The target is a HigA-family addiction module antidote protein from an unclassified Novosphingobium.

Target sequence: MPVSGRRREPMIEPEISLALHPGDWFRTAIVEPYGVDLIELAHHLGFTREHLTALLHGVRPLDHVSAVRLEEAFGVSSEWLLRMQESFDLAQAGQRG

Starting nanobody binder: QVQLVESGGGLVQAGGSLRLSCAASGFTSSKLIVHWYRQAPGKEREWVAAILTLSGETHYADSVKGRFTISRDNAKNTVYLQMNSLKPEDTAVYYCNVLEFLPGGRIEDYWGQGTQVTVSA

A model of the two together, with the target as the first chain:
């Protein structure tokens, strides 16, 4: 019976960021395979082309309003998308020296 | 002509299981996103689960994650919702919803009529 709560792994383990940005996920899972028109998408979301491009490539964060509009248009959970953004942000913060 | 028919609802005791079916016909595109929604009396409709038919990727509401599984049988063009460990809070009418992605960037939205699920204590 293991009673030791003192088994520690003090060694430095490499940090592996597997967190996916929600915009990048949306681009690869929906926009590209389903053939979503980027001009129409930008208009529907109320984005400039620059803002949409930045979002879809993970350069800008997904905010609450945008997550809700994606849910309305495509049925993807806004809560799940926002948690994905949070996980991404945490992973990026953990990678900084 | 597009048709969505839900089935598999019924009365079950808490802790039990049910499998809902959404039989789909008349779609001209294989590019679909299929959802399950539910609505309890006096409450707003809530999203339950989704499957992206092109990749097979699935998504779940927190309230059902680990208990419900959405899946698709391509041969029968049918989407299922396997509901395990059912709770009285899962009592609702369950609706199938399909987004069909058509050429030219058009998206069509279809709903079934719903199937009642009742979970007794």
């Amino acid at each position: 019976m293991p009673v030791s709560g003192r088994r520690r792994e003090p060694m430095i383990e490499p940090e592996i960021s597997l967190a996916l940005h929600p915009g990048d996920w949306f681009r690869t899972a929906i926009v590209e395979p389903y053939g979503v028109d980027l001009i129409e998408l930008a208009h529907h979301l109320g984005f400039t082309r620059e803002h949409l491009t930045a979002l879809l490539h993970g350069v800008r964060p997904l905010d609450h309003v945008s997550a809700v509009r994606l849910e309305e248009a495509f049925g993807v959970s806004s809560e799940w998308l926002l948690r994905m953004q949070e996980s991404f942000d945490l992973a990026q913060a953990g990678q900084r020296g | 002509q597009v048709q969505l028919v839900e089935s598999g609802g019924g009365l079950v005791q808490a802790g039990g299981s049910l499998r809902l079916s959404c039989a789909a016909s008349g779609f001209t595109s294989s590019k679909l996103i299929v959802h399950w929604y539910r609505q309890a009396p006096g409450k707003e409709r809530e999203w339950v689960a989704a499957i992206l038919t092109l990749s097979g990727e699935t998504h779940y509401a927190d309230s059902v994650k680990g208990r419900f599984t959405i899946s698709r049988d391509n041969a029968k063009n049918t989407v299922y919702l396997q509901m395990n460990s059912l709770k009285p809070e899962d009592t609702a009418v369950y609706y199938c919803n399909v987004l069909e992605f058509l050429p030219g960037g058009r998206i069509e939205d279809y709903w079934g009529q719903g199937t009642q699920v009742t979970v007794s204590a």

Every structure and binding effect described here was predicted by computation, and none was measured.

The first variant carried L52P in the binder's CDR2, where the leucine made only glancing contact with target W25, A29, I30 and Y34. Predicted affinity fell, and the starting design remained the baseline. The proline rested against target Y34, and binder H35 and W47 gained some packing, but binder E57 lost its hydrogen bond to target W25. Proline restricts the backbone and may have strained this part of CDR2.

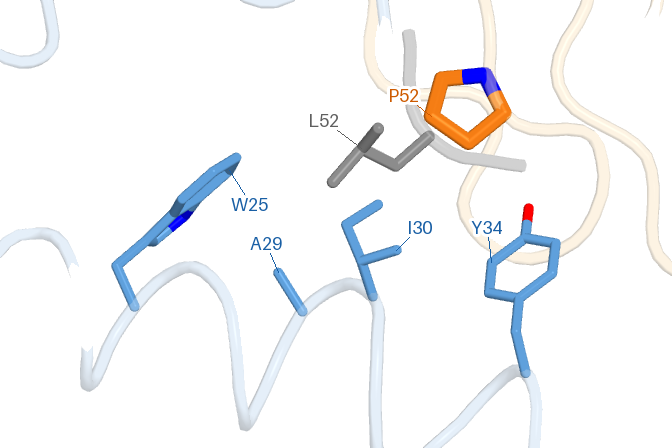
L52P is shown with target W25, A29, I30 and Y34, with the old side chain in gray, the new one in orange and target residues in blue. These views use one predicted model apiece and draw its polar contacts as dashes; a bond that most other predictions lack is treated as absent in the text.

L54Y changed a CDR2 leucine that lay against target P33 and Y34 and made a backbone hydrogen bond to the latter. The mutation was predicted to be damaging and was dropped. Tyrosine kept all these interactions, and binder W47 gained contact with target G75, so the contacts do not explain the decrease.

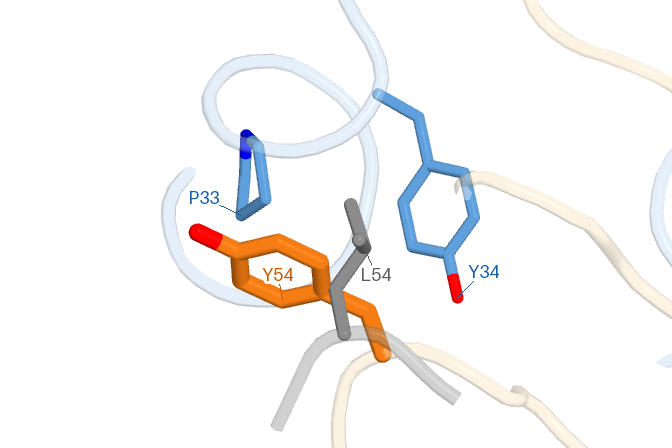
L54Y is shown beside target P33 and Y34.

In CDR1, H35M replaced a histidine that touched target G75 and hydrogen-bonded to the backbone of target F74 and G75. Predicted affinity rose, and this variant became the baseline. Methionine gave up the hydrogen bonds and packed against both residues. Binder I33 also reached target F74, while binder K31 and Y37 formed hydrogen bonds to the target backbone at P33 and E72, respectively. A flexible, nonpolar side chain probably suited the surface around target F74. The gain came despite binder E57 losing its hydrogen bond to target W25 and binder D62 its salt bridge with target R83.

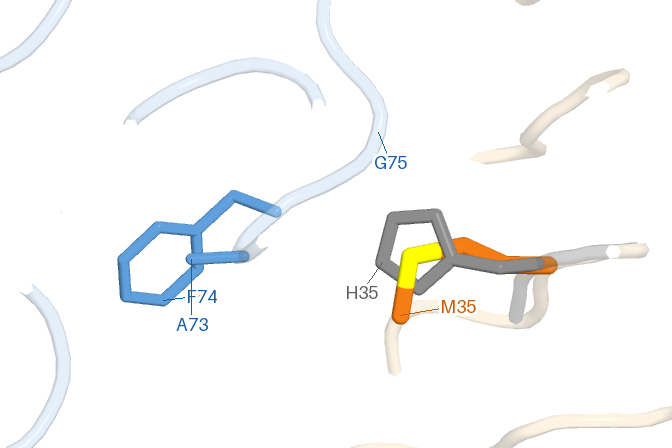
H35M is shown with target A73, F74 and G75, with the old binder superimposed on the new pose.

F101V/D109L altered two CDR3 residues: F101 had contacted target Y34, V36 and F74, while D109 had only grazed target H44. The pair was predicted to be advantageous and joined H35M in the baseline. Valine kept the contacts with target Y34 and V36, and leucine settled against target H44. Binder W47 gained contact with target V76 and binder D62 recovered its salt bridge, although binder K31 lost its bond to target P33. Nonpolar packing beside target H44 may have helped, but neither mutation was tested alone.

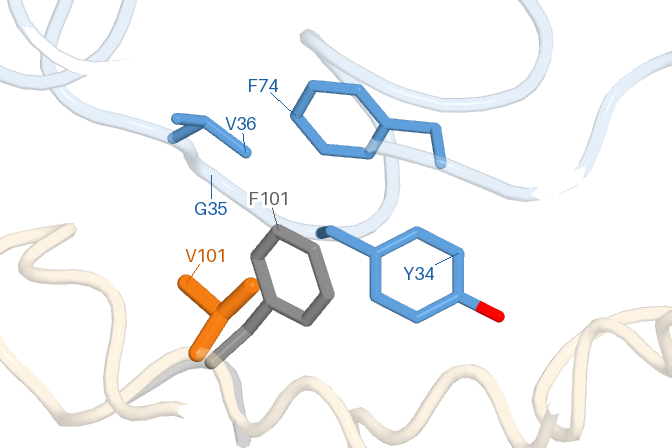
F101V is shown with target Y34, G35, V36 and F74.

L52Y returned to the CDR2 leucine that, in this baseline, packed against target I30. Predicted affinity increased, and the mutation was carried forward. Tyrosine retained that contact, extended to target W25 and hydrogen-bonded to the backbone of target F74 and G75. Its ring probably filled space that leucine left open, while its hydroxyl could serve the stretch of backbone once bonded by binder H35.

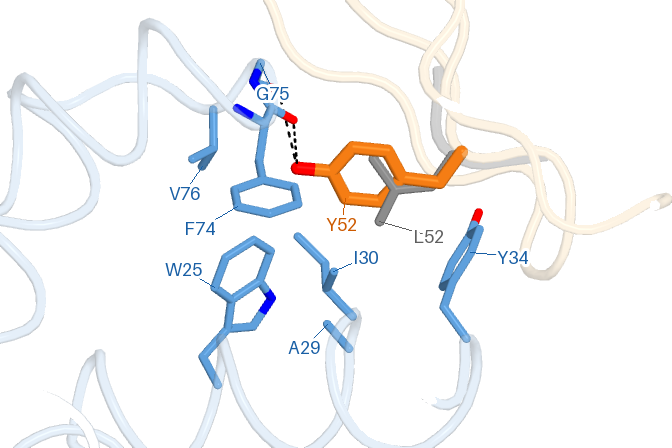
L52Y is shown among target W25, A29, I30, Y34, F74, G75 and V76.

K31V exchanged a CDR1 lysine that lay against target Y34. Predicted affinity fell sharply, so the baseline kept its lysine. Valine still touched target Y34, but binder L32 lost its backbone hydrogen bond to that residue. Binder I33 traded target I30 for F74, and binder Y52 lost contact with target W25. A side chain branched so close to the backbone may have reshaped CDR1 and disturbed its neighbors.

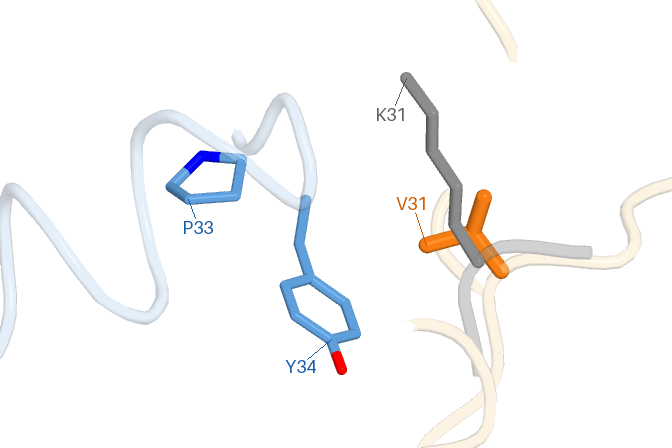
K31V is shown next to target P33 and Y34.

G105Y/I107N changed two residues in CDR3. Binder G105 had shared a backbone-to-backbone hydrogen bond with target D37, and binder I107 had rested on target V36, E40 and H44. The combination was predicted to be severely damaging and was not kept. The variant could not be placed reliably on the target, leaving its contacts unknown. Replacing glycine may have hindered the loop's turn, and asparagine may have been a poor substitute for nonpolar packing, but the two effects could not be separated.

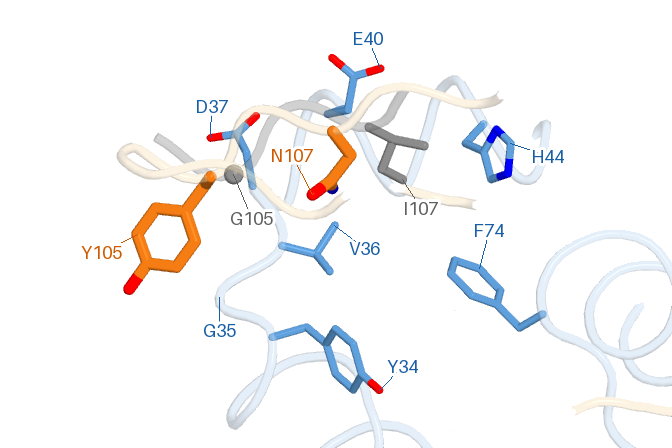
G105Y/I107N is overlaid on the baseline pose, with target Y34, G35, V36, D37, E40, H44 and F74.

Y52E put glutamate in place of the CDR2 tyrosine that touched target W25 and I30 and bonded to the target backbone at F74 and G75. Predicted affinity decreased steeply, and the baseline stood. No dependable binding pose emerged. The likely cost was removing the ring and introducing a negative charge into largely nonpolar surroundings.

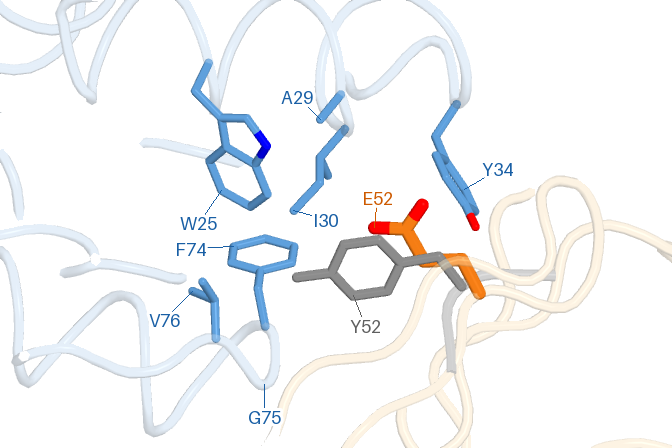
Y52E is overlaid on the baseline pose, with target W25, A29, I30, Y34, F74, G75 and V76.

T53D/L54I changed adjacent CDR2 residues that each made a backbone hydrogen bond to target Y34, with the leucine also touching target P33 and Y34. The pair was predicted to be tolerated, with about the same affinity, and the baseline was retained. Both hydrogen bonds survived, and isoleucine reproduced the leucine's packing. Binder position 53 probably accepted a different side chain because it engaged the target through its backbone.

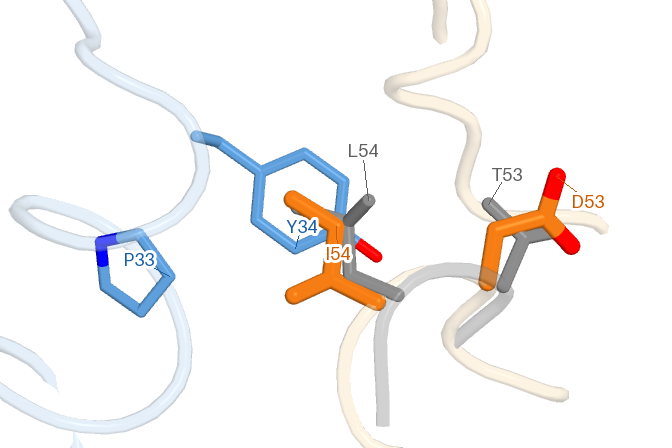
T53D/L54I is shown with target P33 and Y34.

K31L/L109S replaced the CDR1 lysine lying on target Y34 and the CDR3 leucine lying on target H44. A large fall in predicted affinity left the baseline as it was. Binder L31 made a backbone hydrogen bond to target Y34, while the serine had no lasting contact. Packing by binder L32 and I33 was rearranged, binder Y52 lost its bond to target G75, and binder I107 came away from target H44. Both a disturbed CDR1 and lost packing on target H44 could have contributed.

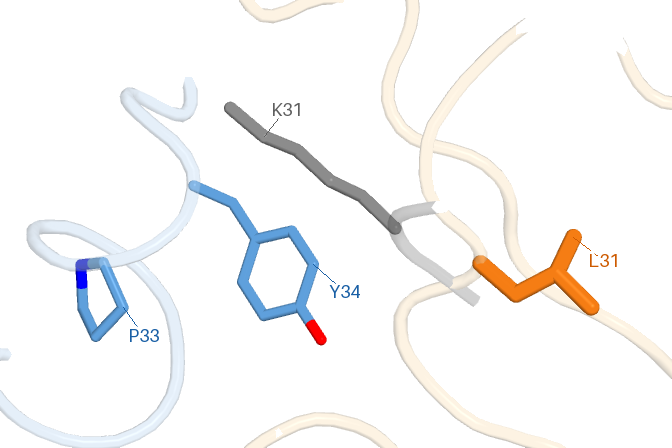
K31L is shown beside target P33 and Y34.

L54S/G105A combined mutations in CDR2 and CDR3. The leucine had covered target P33 and Y34, with a backbone hydrogen bond to the latter, and the glycine had bonded to the backbone of target D37. This variant was predicted to be highly damaging and was set aside. The binder shifted on the target: serine held no stable contact, alanine only brushed target T28 and P33, and binder I33 lost target I30. Reduced nonpolar packing, an altered CDR3 turn or both may have caused the movement.

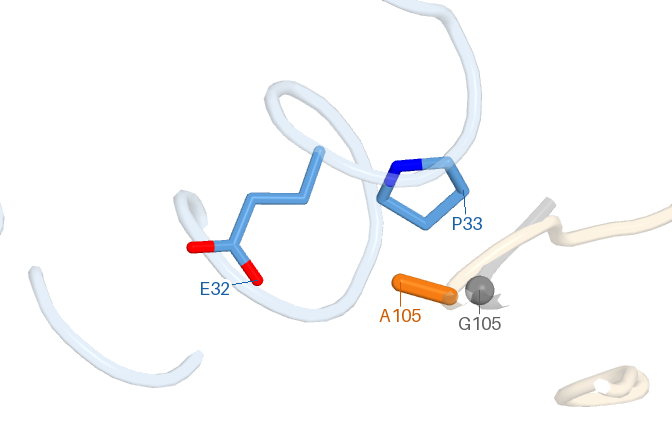
G105A is shown with target E32 and P33, with the old binder superimposed on the new pose.

L32Y/Y52L changed a CDR1 leucine with a backbone hydrogen bond to target Y34, along with the CDR2 tyrosine spanning target W25, I30, F74 and G75. Predicted affinity decreased, and neither mutation was adopted. Binder Y32 only skimmed target Y34, binder L52 touched just target I30, and binder I33 lost its contact with target I30. Undoing L52Y plausibly explained at least part of the decrease, leaving the role of L32Y uncertain.

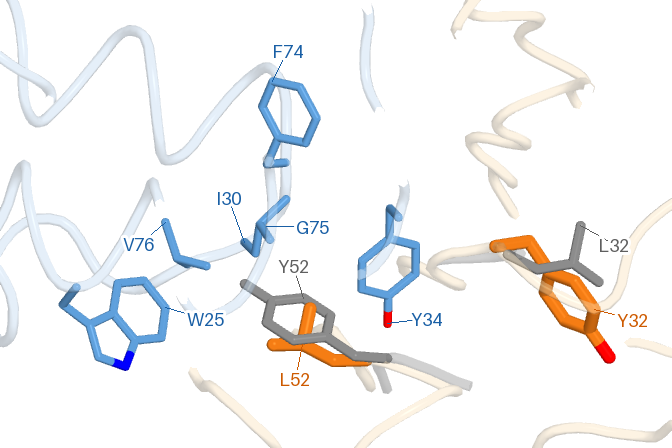
L32Y/Y52L is shown with target W25, I30, Y34, F74, G75 and V76.

Y52V substituted valine for the same tyrosine, which packed against target W25 and I30 and hydrogen-bonded to target F74 and G75. Predicted affinity fell by a wide margin, and tyrosine stayed in the baseline. Valine contacted target I30 and Y34, but both hydrogen bonds and the contact with target W25 were gone. Nonpolar character alone was apparently insufficient at a position that seemed to reward reach and a polar tip.

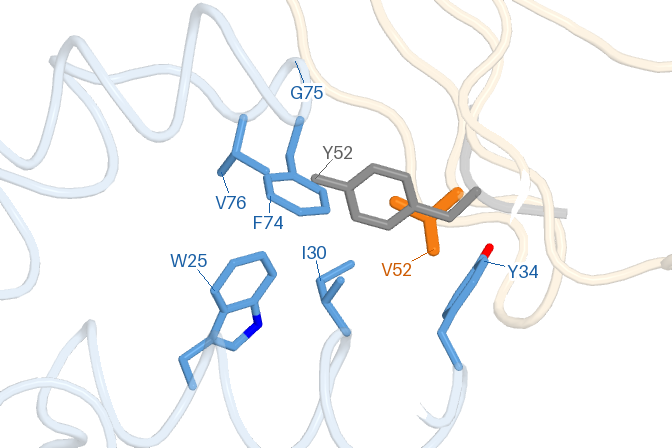
Y52V is shown among target W25, I30, Y34, F74, G75 and V76.

In CDR3, L99A shortened a side chain that sat against target F74. The mutation was predicted to be damaging and was not retained. Alanine made no persistent contact with the target. Binder I33 and I107 both picked up contact with target F74, but this apparently did not replace the leucine's coverage of the aromatic ring.

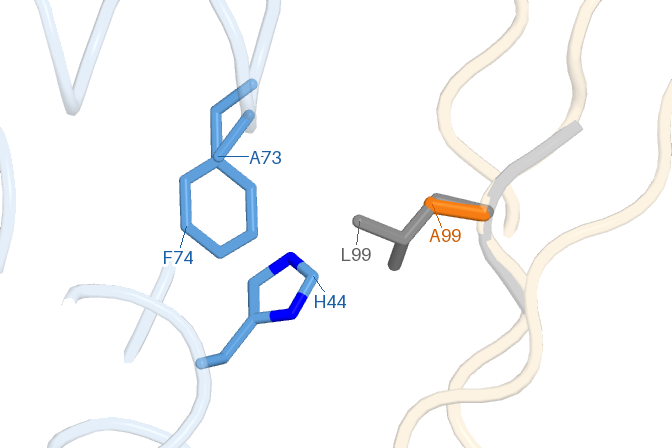
L99A is shown with target H44, A73 and F74.

G104Y added an aromatic side chain at a CDR3 glycine that had only faint contact with target D37. Predicted affinity was essentially unchanged, and the baseline stayed the same. Tyrosine likewise only grazed target D37, while elsewhere binder D62 stopped packing against target E79. The ring probably pointed toward solvent, where it would neither help nor obstruct.

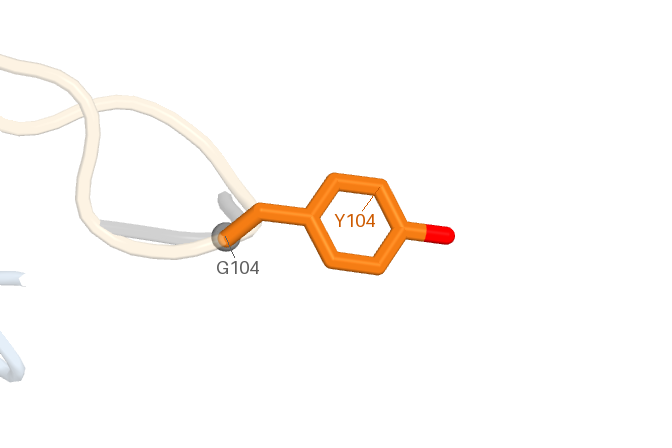
G104Y is shown with no target residue near enough to be drawn.

I107T placed threonine at the CDR3 position where isoleucine contacted target V36, E40 and H44. Predicted affinity fell, so the isoleucine was kept. Threonine formed a hydrogen bond to target E40 but lost the packing against all three residues. That bond, which would have to compete with water, seemed to be worth less than the nonpolar contact it replaced.

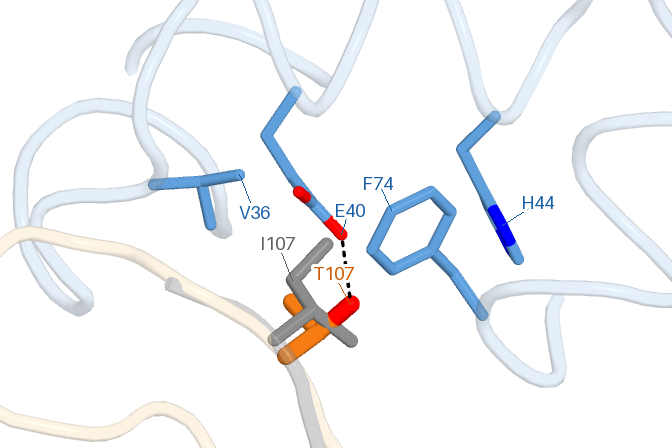
I107T is shown with target V36, E40, H44 and F74.

L32M/L54I replaced leucines in CDR1 and CDR2. Each had made a backbone hydrogen bond to target Y34, and binder L54 had also lain against target P33 and Y34. The mutations were predicted to be tolerated but brought no clear gain and were not carried forward. All of those interactions persisted, probably because both replacements were nonpolar and close to leucine in size.

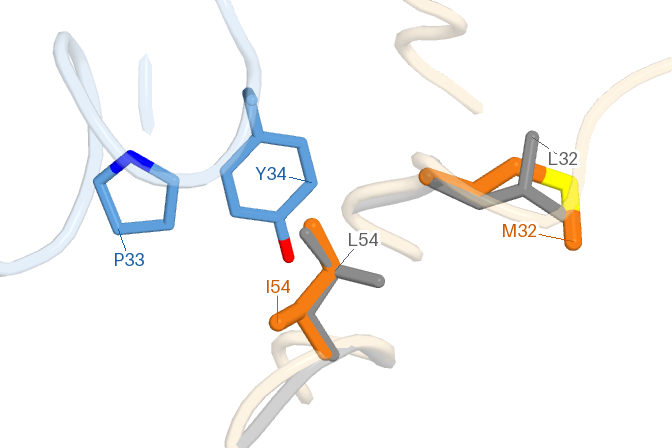
L32M/L54I is shown beside target P33 and Y34.

The best design overall was H35M/L52Y/F101V/D109L. Its predicted affinity was far higher than that of the starting nanobody, and its interface was modelled with confidence.

Final binder sequence: QVQLVESGGGLVQAGGSLRLSCAASGFTSSKLIVMWYRQAPGKEREWVAAIYTLSGETHYADSVKGRFTISRDNAKNTVYLQMNSLKPEDTAVYYCNVLEVLPGGRIELYWGQGTQVTVSA

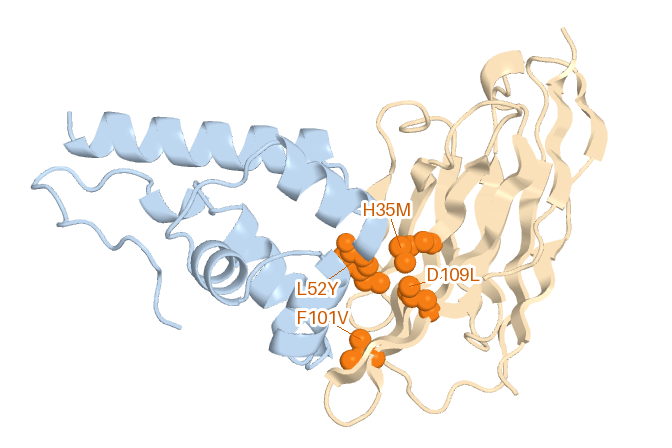
The whole final complex is shown with the target in pale blue, the binder in pale orange and side chains that differ from the start as orange spheres.

The predictions favored a binder that covered target I30, Y34 and F74 with nonpolar side chains while hydrogen-bonding to nearby backbone. The clearest preference was for tyrosine at binder position 52, linking target W25 and I30 to the target backbone at F74 and G75. Around target F74, methionine was preferred to histidine at binder position 35, and leucine to alanine at 99. Isoleucine suited binder position 107, against target V36, E40 and H44. Binder V101 and L109 were favored as a pair.

Around target Y34, the predictions favored lysine at binder position 31, leucine or isoleucine at 54, and intact backbone hydrogen bonds from 32, 53 and 54. There was room for methionine at binder position 32, aspartate at 53 and tyrosine at 104.

The binder choices predicted to be worth avoiding were proline, valine or glutamate at 52, valine at 31, tyrosine at 54, and a smaller or more polar residue at 107. Binder G105 was also safest left alone: both variants that replaced it lost much predicted affinity, although each carried a second mutation that could have been responsible.